User: I have a nanobody and its target, a plasmid stabilization protein from Cytophagales.

Target: MRLEIRYSPRARQEEIALLEYIVENFGVQKAKEIYSRIEKVLGLIAENPDMFKASKRKKGLRKCVFSEQTSIYYRVNASFIEVISFRPNKKNPNHFNI

Starting nanobody: QVQLQESGGGLVQAGGSLRLSCAASEHTSGIGTLGWFRQAPGKEREFVAAIILLIGKTYYADSVKGRFTISRDNAKRTQYLQMSSLKPEDTAVYYCAASLGSFPGSSPESYDYWGQGTQVTVSS

In silico complex, binder last:
């Protein structure tokens, strides 16, 4: 069963910031590759909402380690998946190894 | 505060071509995705095409693939929908849309700003 994906306002902004960073530092073609990988991972999450463990301390927040530099955080609701954030490495996202 | 204005609609014969334009009235900082929808009388607004501004990736509804092309002129803050091989079933009011995110949803709910629409009529 596939659930709908919805982005929080924060996740929308953070995904744009990630893509801007990649375009500026690695070029548009690399950004297209990264975007396609994000789409694939979110598709898998939509089909398998529980594939990443829910945190008891953070009220069901789930973390998908997308790469060494980026994690996707989401929650599973009854009818949809809410993407909460795209987190680059905390202090310096400039060093992407993608 | 972003205002979108469509232009280029009109009457065209089947098999013909038409180019729609959508201009933004102000700087579009924070806009990640531009799209086109259409609505025929008595039907729901339906997705046509989208482009992700930062990376230029385009998406099309199956019904228009190979016939329609979305593009963007960044200098003019204008997007275009080039329509070719038009059919009577393409008759609709066409709306341009913009989203603050880079997620190109196919639902109208995924878009934050809308134009007023331009009529396209394809005669048989």
């Amino acid at each position: 069963m596939r659930l709908e994906i919805r982005y929080s306002p924060r996740a929308r902004q953070e995904e744009i910031a990630l893509l801007e960073y990649i375009v500026e530092n690695f070029g548009v073609q690399k950004a297209k590759e990264i975007y396609s990988r994000i789409e694939k991972v979110l598709g898998l999450i939509a089909e398998n909402p529980d594939m990443f463990k829910a945190s008891k301390r953070k009220k069901g927040l789930r973390k998908c380690v997308f790469s060494e530099q980026t994690s996707i955080y989401y929650r599973v609701n009854a009818s949809f998946i809410e993407v909460i954030s795209f987190r680059p490495n905390k202090k310096n996202p400039n060093h992407f190894n993608i | 505060q972003v205002q979108l204005q469509e232009s280029g609609g009109g009457l065209v014969q089947a098999g013909g071509s038409l180019r729609l334009s959508c201009a933004a009235s102000e700087h579009t900082s924070g806009i990640g995705t531009l799209g086109w929808f259409r609505q025929a009388p008595g039907k729901e607004r339906e997705f046509v095409a989208a482009i992700i501004l930062l990376i230029g990736k385009t998406y099309y509804a199956d019904s228009v693939k190979g016939r329609f092309t979305i593009s963007r002129d960044n200098a003019k803050r204008t997007q275009y929908l080039q329509m070719s091989s038009l059919k009577p079933e393409d008759t609709a009011v066409y709306y341009c849309a913009a989203s603050l995110g880079s997620f190109p949803g196919s639902s109208p709910e995924s878009y934050d700003y809308w134009g007023q629409g331009t009529q396209v009529t394809v005669s048989s």

How does it sit?

Advisor: All structures and outcomes here are a model's predictions, plausible but not verified by measurement. Numbering is sequential along each chain, rather than by an antibody scheme.

The binder's CDR2 lies against the target's helices. Ile52 packs on target Tyr35, Leu54 on Leu19 and Glu20, and Ile55 on Ala31, Lys32 and Tyr35. Binder Lys57 hydrogen-bonds to target Ser36 and forms a salt bridge with Glu39, which also hydrogen-bonds to binder Tyr59.

In CDR3, Ser99 and Asp112 hold target Arg12 by a hydrogen bond and a salt bridge. Binder Ser102 hydrogen-bonds to target Glu15 and, through a backbone bond, to Tyr35, while Phe103 rests on the target's strand residue Tyr7. This design is our first baseline.

User: What do I55Y and G101W do together?

Advisor: The predicted effect is negative. Binder Ile55 fits against target Ala31, Lys32 and Tyr35, while Gly101 in CDR3 just grazes Arg12 and Ile16. Two large rings may crowd these spots, but the candidate has no reliable pose to show it.

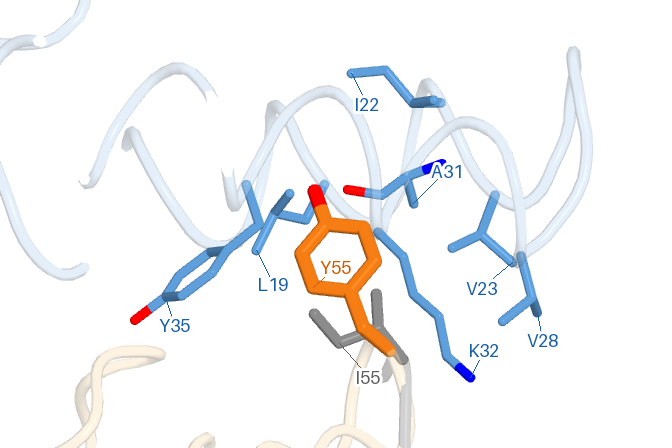
I55Y overlaid on the baseline pose near target Ala31, Lys32 and Tyr35, with the old side chain gray, the new orange and target residues blue. Each close-up shows one of several predicted models, with close polar atoms joined by dashes; the description keeps to bonds found in a majority of the models.

User: How about L100I, G101P and S102F in CDR3?

Advisor: This candidate is inferior by the score and cannot be placed confidently. Binder Leu100 and Gly101 only skim target Arg12 and Ile16. Proline restricts the backbone, and phenylalanine lacks Ser102's hydroxyl for bonding to target Glu15, so several causes are possible.

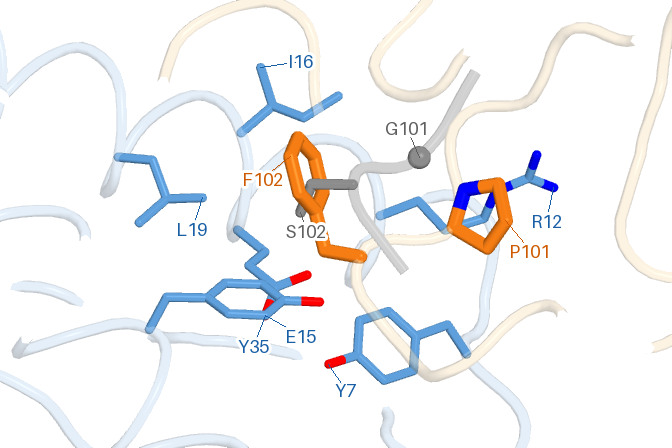
S102F and G101P overlaid on the baseline pose near target Arg12, Glu15, Ile16 and Tyr35.

User: And K57A with F103L?

Advisor: The pair is predicted to weaken binding. Alanine cannot make Lys57's bonds to target Ser36 and Glu39, and leucine removes the ring resting on Tyr7. No dependable pose emerges, and either loss could matter.

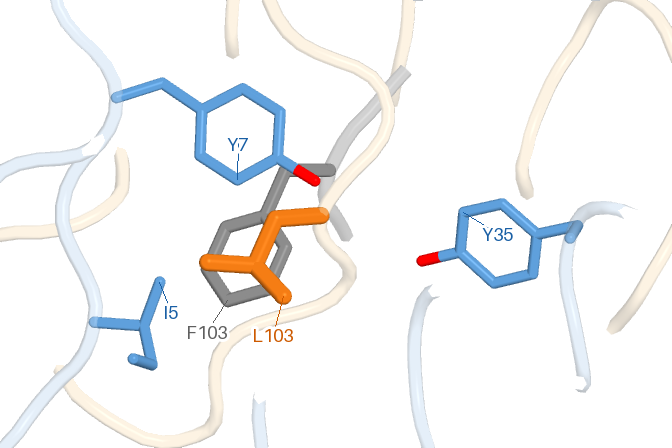
F103L with target Ile5, Tyr7 and Tyr35.

User: What about G101D alone?

Advisor: Its predicted effect is negative, and its pose uncertain. An acid near target Arg12 might seem attractive, but Glu15 and the hydrophobic Ile16 are also close. The loop may need glycine's small size or flexibility here.

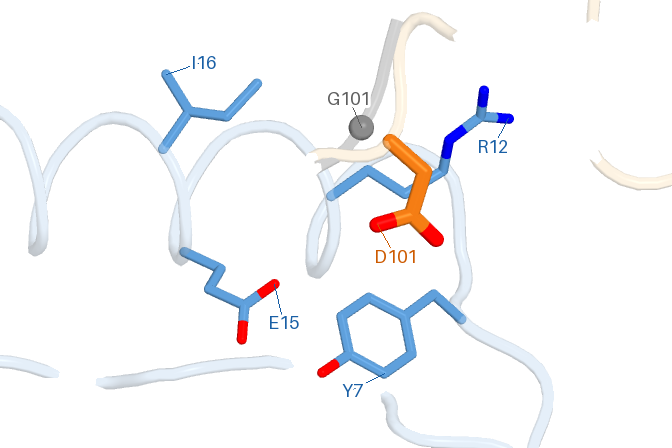
G101D overlaid on the baseline pose near target Arg12, Glu15 and Ile16.

User: What does E109R do?

Advisor: It is predicted to strengthen binding. Glu109 in CDR3 has no lasting target contact, whereas arginine forms a salt bridge with target Glu4 and packs on Arg6. The new pairing apparently outweighs the nearness of two positive charges. E109R joins the baseline.

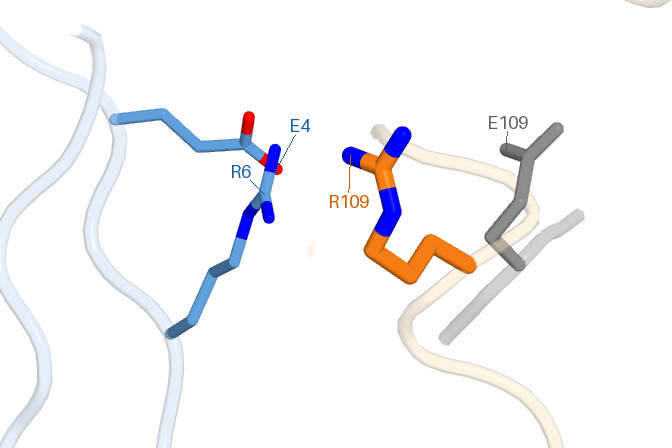
E109R with target Glu4 and Arg6.

User: Next, L34V, K57M and F103Y?

Advisor: This candidate is far superior by the score. Met57 trades lysine's bonds to target Ser36 and Glu39 for packing on target Lys32 and Tyr35, whose long carbon chain and ring suit a flexible, nonpolar partner. Binder Tyr103 packs on Ile5 and Tyr7, as phenylalanine does in the baseline. Position 34 in CDR1 makes no steady contact either way, and Ile55 loses target Ala31. Met57 is the most visible change, but the credit cannot be divided. All three carry forward.

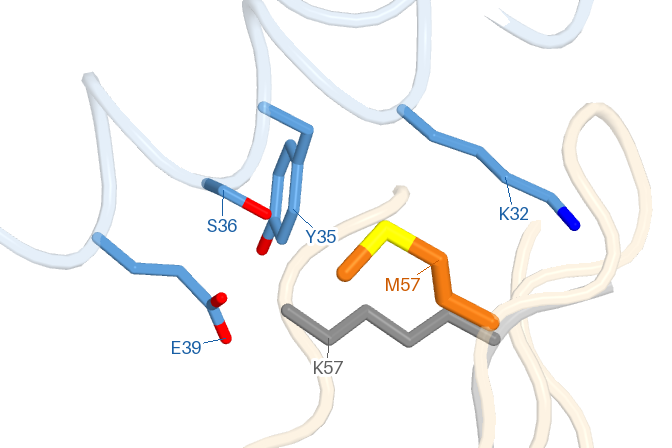
K57M with target Lys32, Tyr35, Ser36 and Glu39.

User: How does R109K compare?

Advisor: The predicted effect is negative. Lysine stays near the like charge of target Arg6 but loses both the packing on it and the salt bridge to Glu4. Binder Ser99 also loses its bond to Arg12. Arginine's reach and flat guanidinium group seem to matter beyond charge alone.

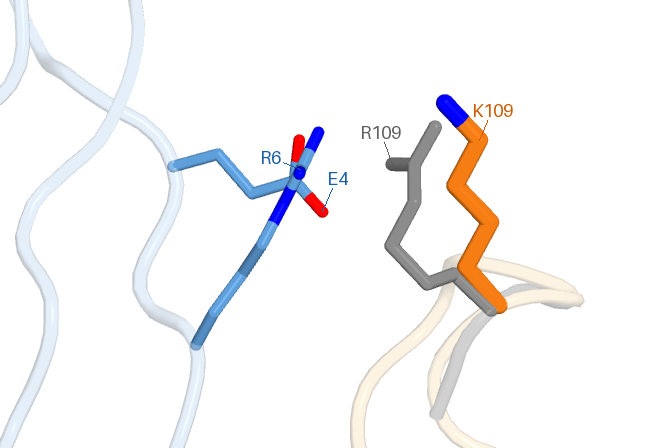
R109K with target Glu4 and Arg6.

User: What about M57S, S102Y and Y103I?

Advisor: They are predicted to weaken binding greatly. Ser57 hardly reaches target Lys32, and Tyr102 packs on Glu15 in place of serine's hydrogen bonds. Ile103 leaves target Ile5 but touches Tyr7, Glu15, Tyr35 and Leu42. Binder Ile55 and Tyr59 gain packing, while Ser99 lets go of Arg12. The new contacts evidently do not repay the losses.

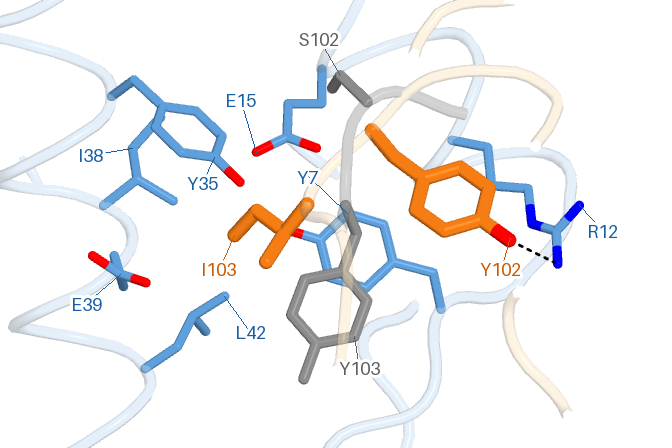
Y103I and S102Y with target Tyr7, Glu15, Tyr35 and Leu42.

User: And L54F in CDR2?

Advisor: It is far inferior by the score, with no trustworthy pose. In the baseline, Leu54 nestles against target Leu19, Glu20 and Val23. Phenylalanine is also hydrophobic, so its larger, rigid shape is the likely problem.

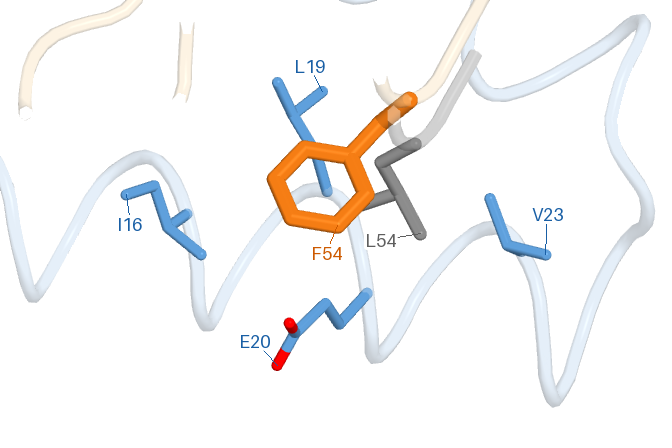
L54F with target Leu19, Glu20 and Val23.

User: What happens with M57Q, Y103F and S107N?

Advisor: The predicted effect is strongly negative. The more polar Gln57 loses methionine's packing. Phe103 leaves target Ile5 and Tyr7 and only brushes Tyr35 and Glu39, while CDR3 position 107 grazes Glu4 as before. Binder Ser102 loses its backbone bond to Tyr35, and Arg109 its packing on Arg6. Phenylalanine reaches the strand in earlier designs, so the missing hydroxyl need not be the cause.

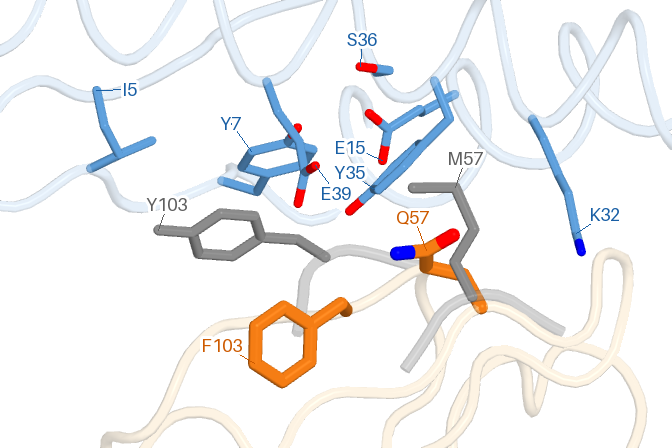
Y103F and M57Q with target Ile5, Tyr7, Lys32 and Tyr35.

User: How does L54R fare?

Advisor: It is predicted to weaken binding sharply. Arginine gains a salt bridge with target Glu20 and still packs on Glu20 and Val23, but leaves Leu19. Binder Ser102's backbone bond to Tyr35 also goes. Leucine's hydrophobic fit appears to be worth more than the charge pair.

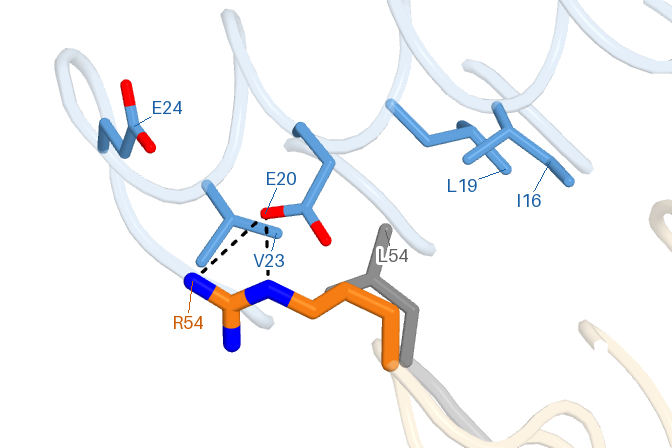
L54R with target Leu19, Glu20 and Val23.

User: And I55V?

Advisor: By the score, it is far inferior. Valine, one carbon shorter, keeps target Lys32 and picks up Ala31 but loses Tyr35. That suggests isoleucine's reach to the ring is important.

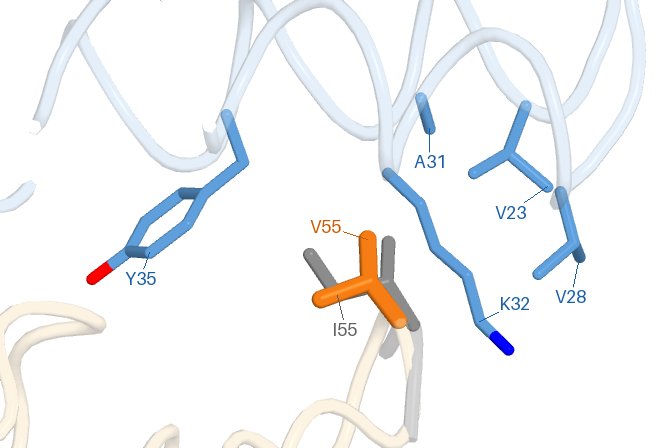
I55V with target Ala31, Lys32 and Tyr35.

User: What does I52Y do in the same loop?

Advisor: It has a large negative predicted effect. Tyrosine keeps target Tyr35 and adds Leu19, while binder Leu100 and Ser102 gain packing on Arg12 and Tyr35. However, Leu54 loses target Val23, Ser99 its bond to Arg12, and Ser102 its backbone bond to Tyr35. The ring seems to unsettle its neighbors.

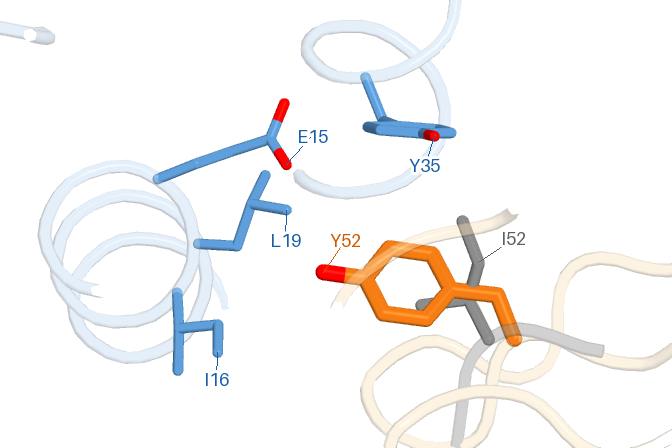
I52Y with target Leu19 and Tyr35.

User: What about G32D, S99D and R109K?

Advisor: This candidate is far inferior by the score, and its placement is unreliable. Binder Gly32 in CDR1 lightly touches target Ile16, and Ser99 bonds to Arg12. Two new acids may be unwelcome beside a helix carrying Glu15 and Glu20, but R109K is already unfavorable alone.

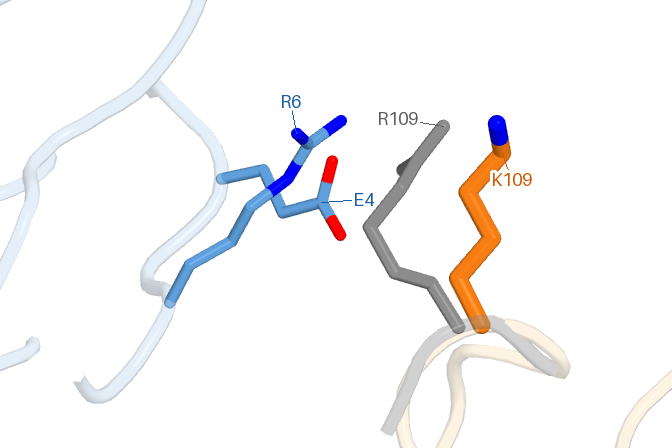
R109K with target Glu4 and Arg6.

User: And G101D together with S102Y?

Advisor: The predicted effect is heavily negative, without a credible pose. Asp101 adds charge where glycine skirts target Arg12 and Ile16, and Tyr102 puts a bulky ring where serine bonds to Glu15 and Tyr35. This agrees with the earlier G101D result but does not isolate Tyr102.

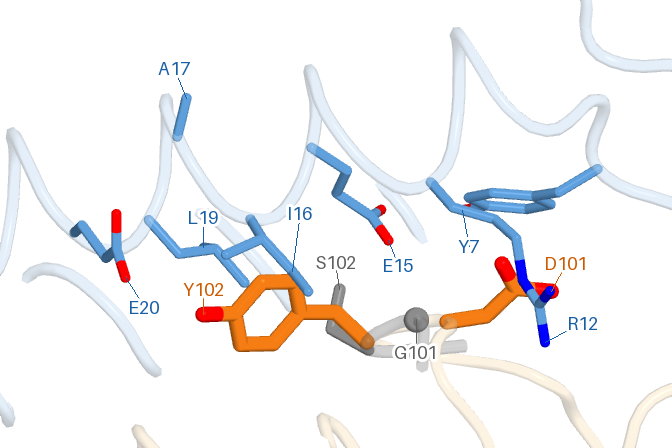
S102Y and G101D overlaid on the baseline pose near target Arg12, Glu15 and Ile16.

User: What does I55Y do by itself?

Advisor: It is predicted to weaken binding markedly, and no firm pose replaces isoleucine's packing on target Lys32 and Tyr35. With valine also unfavorable, this spot appears closely matched to isoleucine's size.

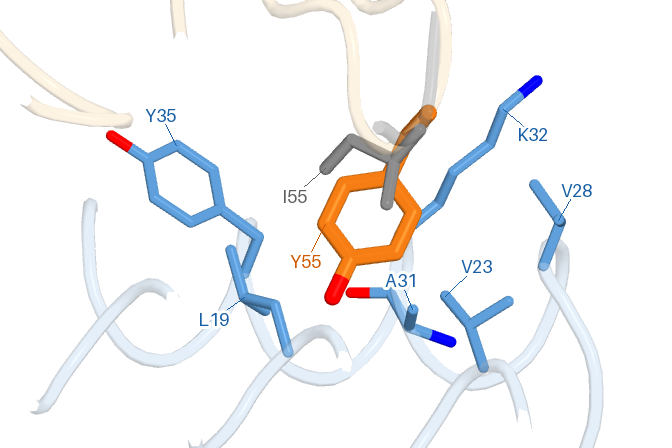
I55Y overlaid on the baseline pose near target Ala31, Lys32 and Tyr35.

User: How about G32K with S102V?

Advisor: The predicted effect is positive. Where glycine hardly touches the target, binder Lys32 lays its chain on Ile16 and forms a salt bridge with Glu20. Val102 exchanges serine's hydrogen bonds for packing on target Ile16, Leu19 and Tyr35, a hydrophobic patch that plausibly suits a compact branched residue. Binder Ser107 also gains packing and a hydrogen bond with Glu4. Neither substitution is tested alone, and both enter the baseline.

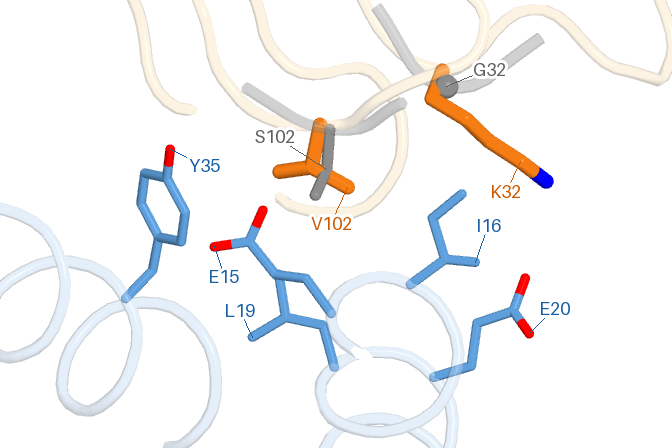
S102V and G32K with target Ile16, Leu19, Glu20 and Tyr35.

User: And Y103R with R109S?

Advisor: The pair is inferior by the score. Arg103 leaves target Ile5 but packs on Tyr7, Tyr35 and Ile38, hydrogen-bonds to Tyr7 and the Tyr35 backbone, and forms a salt bridge with Glu15. Binder Ile55, Tyr59 and Val102 gain packing too. Yet Ser109 abandons target Glu4 and Arg6, Ser107 loses Glu4, and Pro104 loses Tyr35. Releasing the Glu4 region may outweigh the gains, so Arg103's own value remains open.

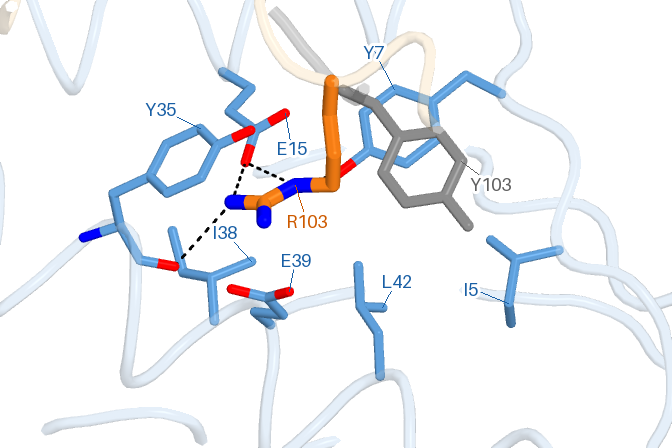
Y103R with target Ile5, Tyr7, Glu15, Tyr35 and Ile38.

User: Which design is best overall?

Advisor: The one carrying G32K, L34V, K57M, S102V, F103Y and E109R. It is far superior to the start by the score, and its predicted interface is confident.

Final nanobody: QVQLQESGGGLVQAGGSLRLSCAASEHTSGIKTVGWFRQAPGKEREFVAAIILLIGMTYYADSVKGRFTISRDNAKRTQYLQMSSLKPEDTAVYYCAASLGVYPGSSPRSYDYWGQGTQVTVSS

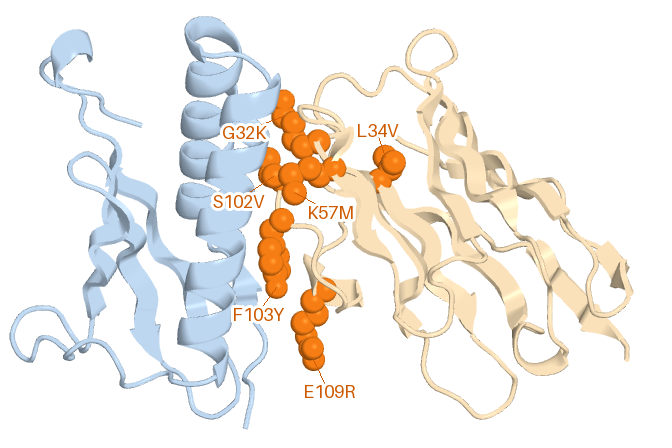
The whole final complex, with the target pale blue, the binder pale orange and side chains that differ from the start as orange spheres.

User: So what does this target want from a binder?

Advisor: The predictions favor closely fitted nonpolar side chains on its helices. Target Tyr35 is the hub, touched by binder Ile52, Ile55, Met57, Val102 and Pro104, while Leu54 covers Leu19 and Val23. A ring at binder position 103 suits the strand residues Ile5 and Tyr7.

Around that core, they favor polar partners: binder Arg109 and Ser107 for target Glu4, binder Lys32 for Glu20, Tyr59 for Glu39, and Asp112 with a backbone bond from Ser110 for Arg12. The support for Lys32, Val34, Met57, Val102 and Tyr103 comes only from combined substitutions.

The predictions argue against tyrosine at binder positions 52 and 55, valine at 55, phenylalanine or arginine at 54, and lysine in place of Arg109. Gly101 is best left alone, since every candidate that changes it fares worse. An added contact or salt bridge tends not to pay when it costs the existing fit.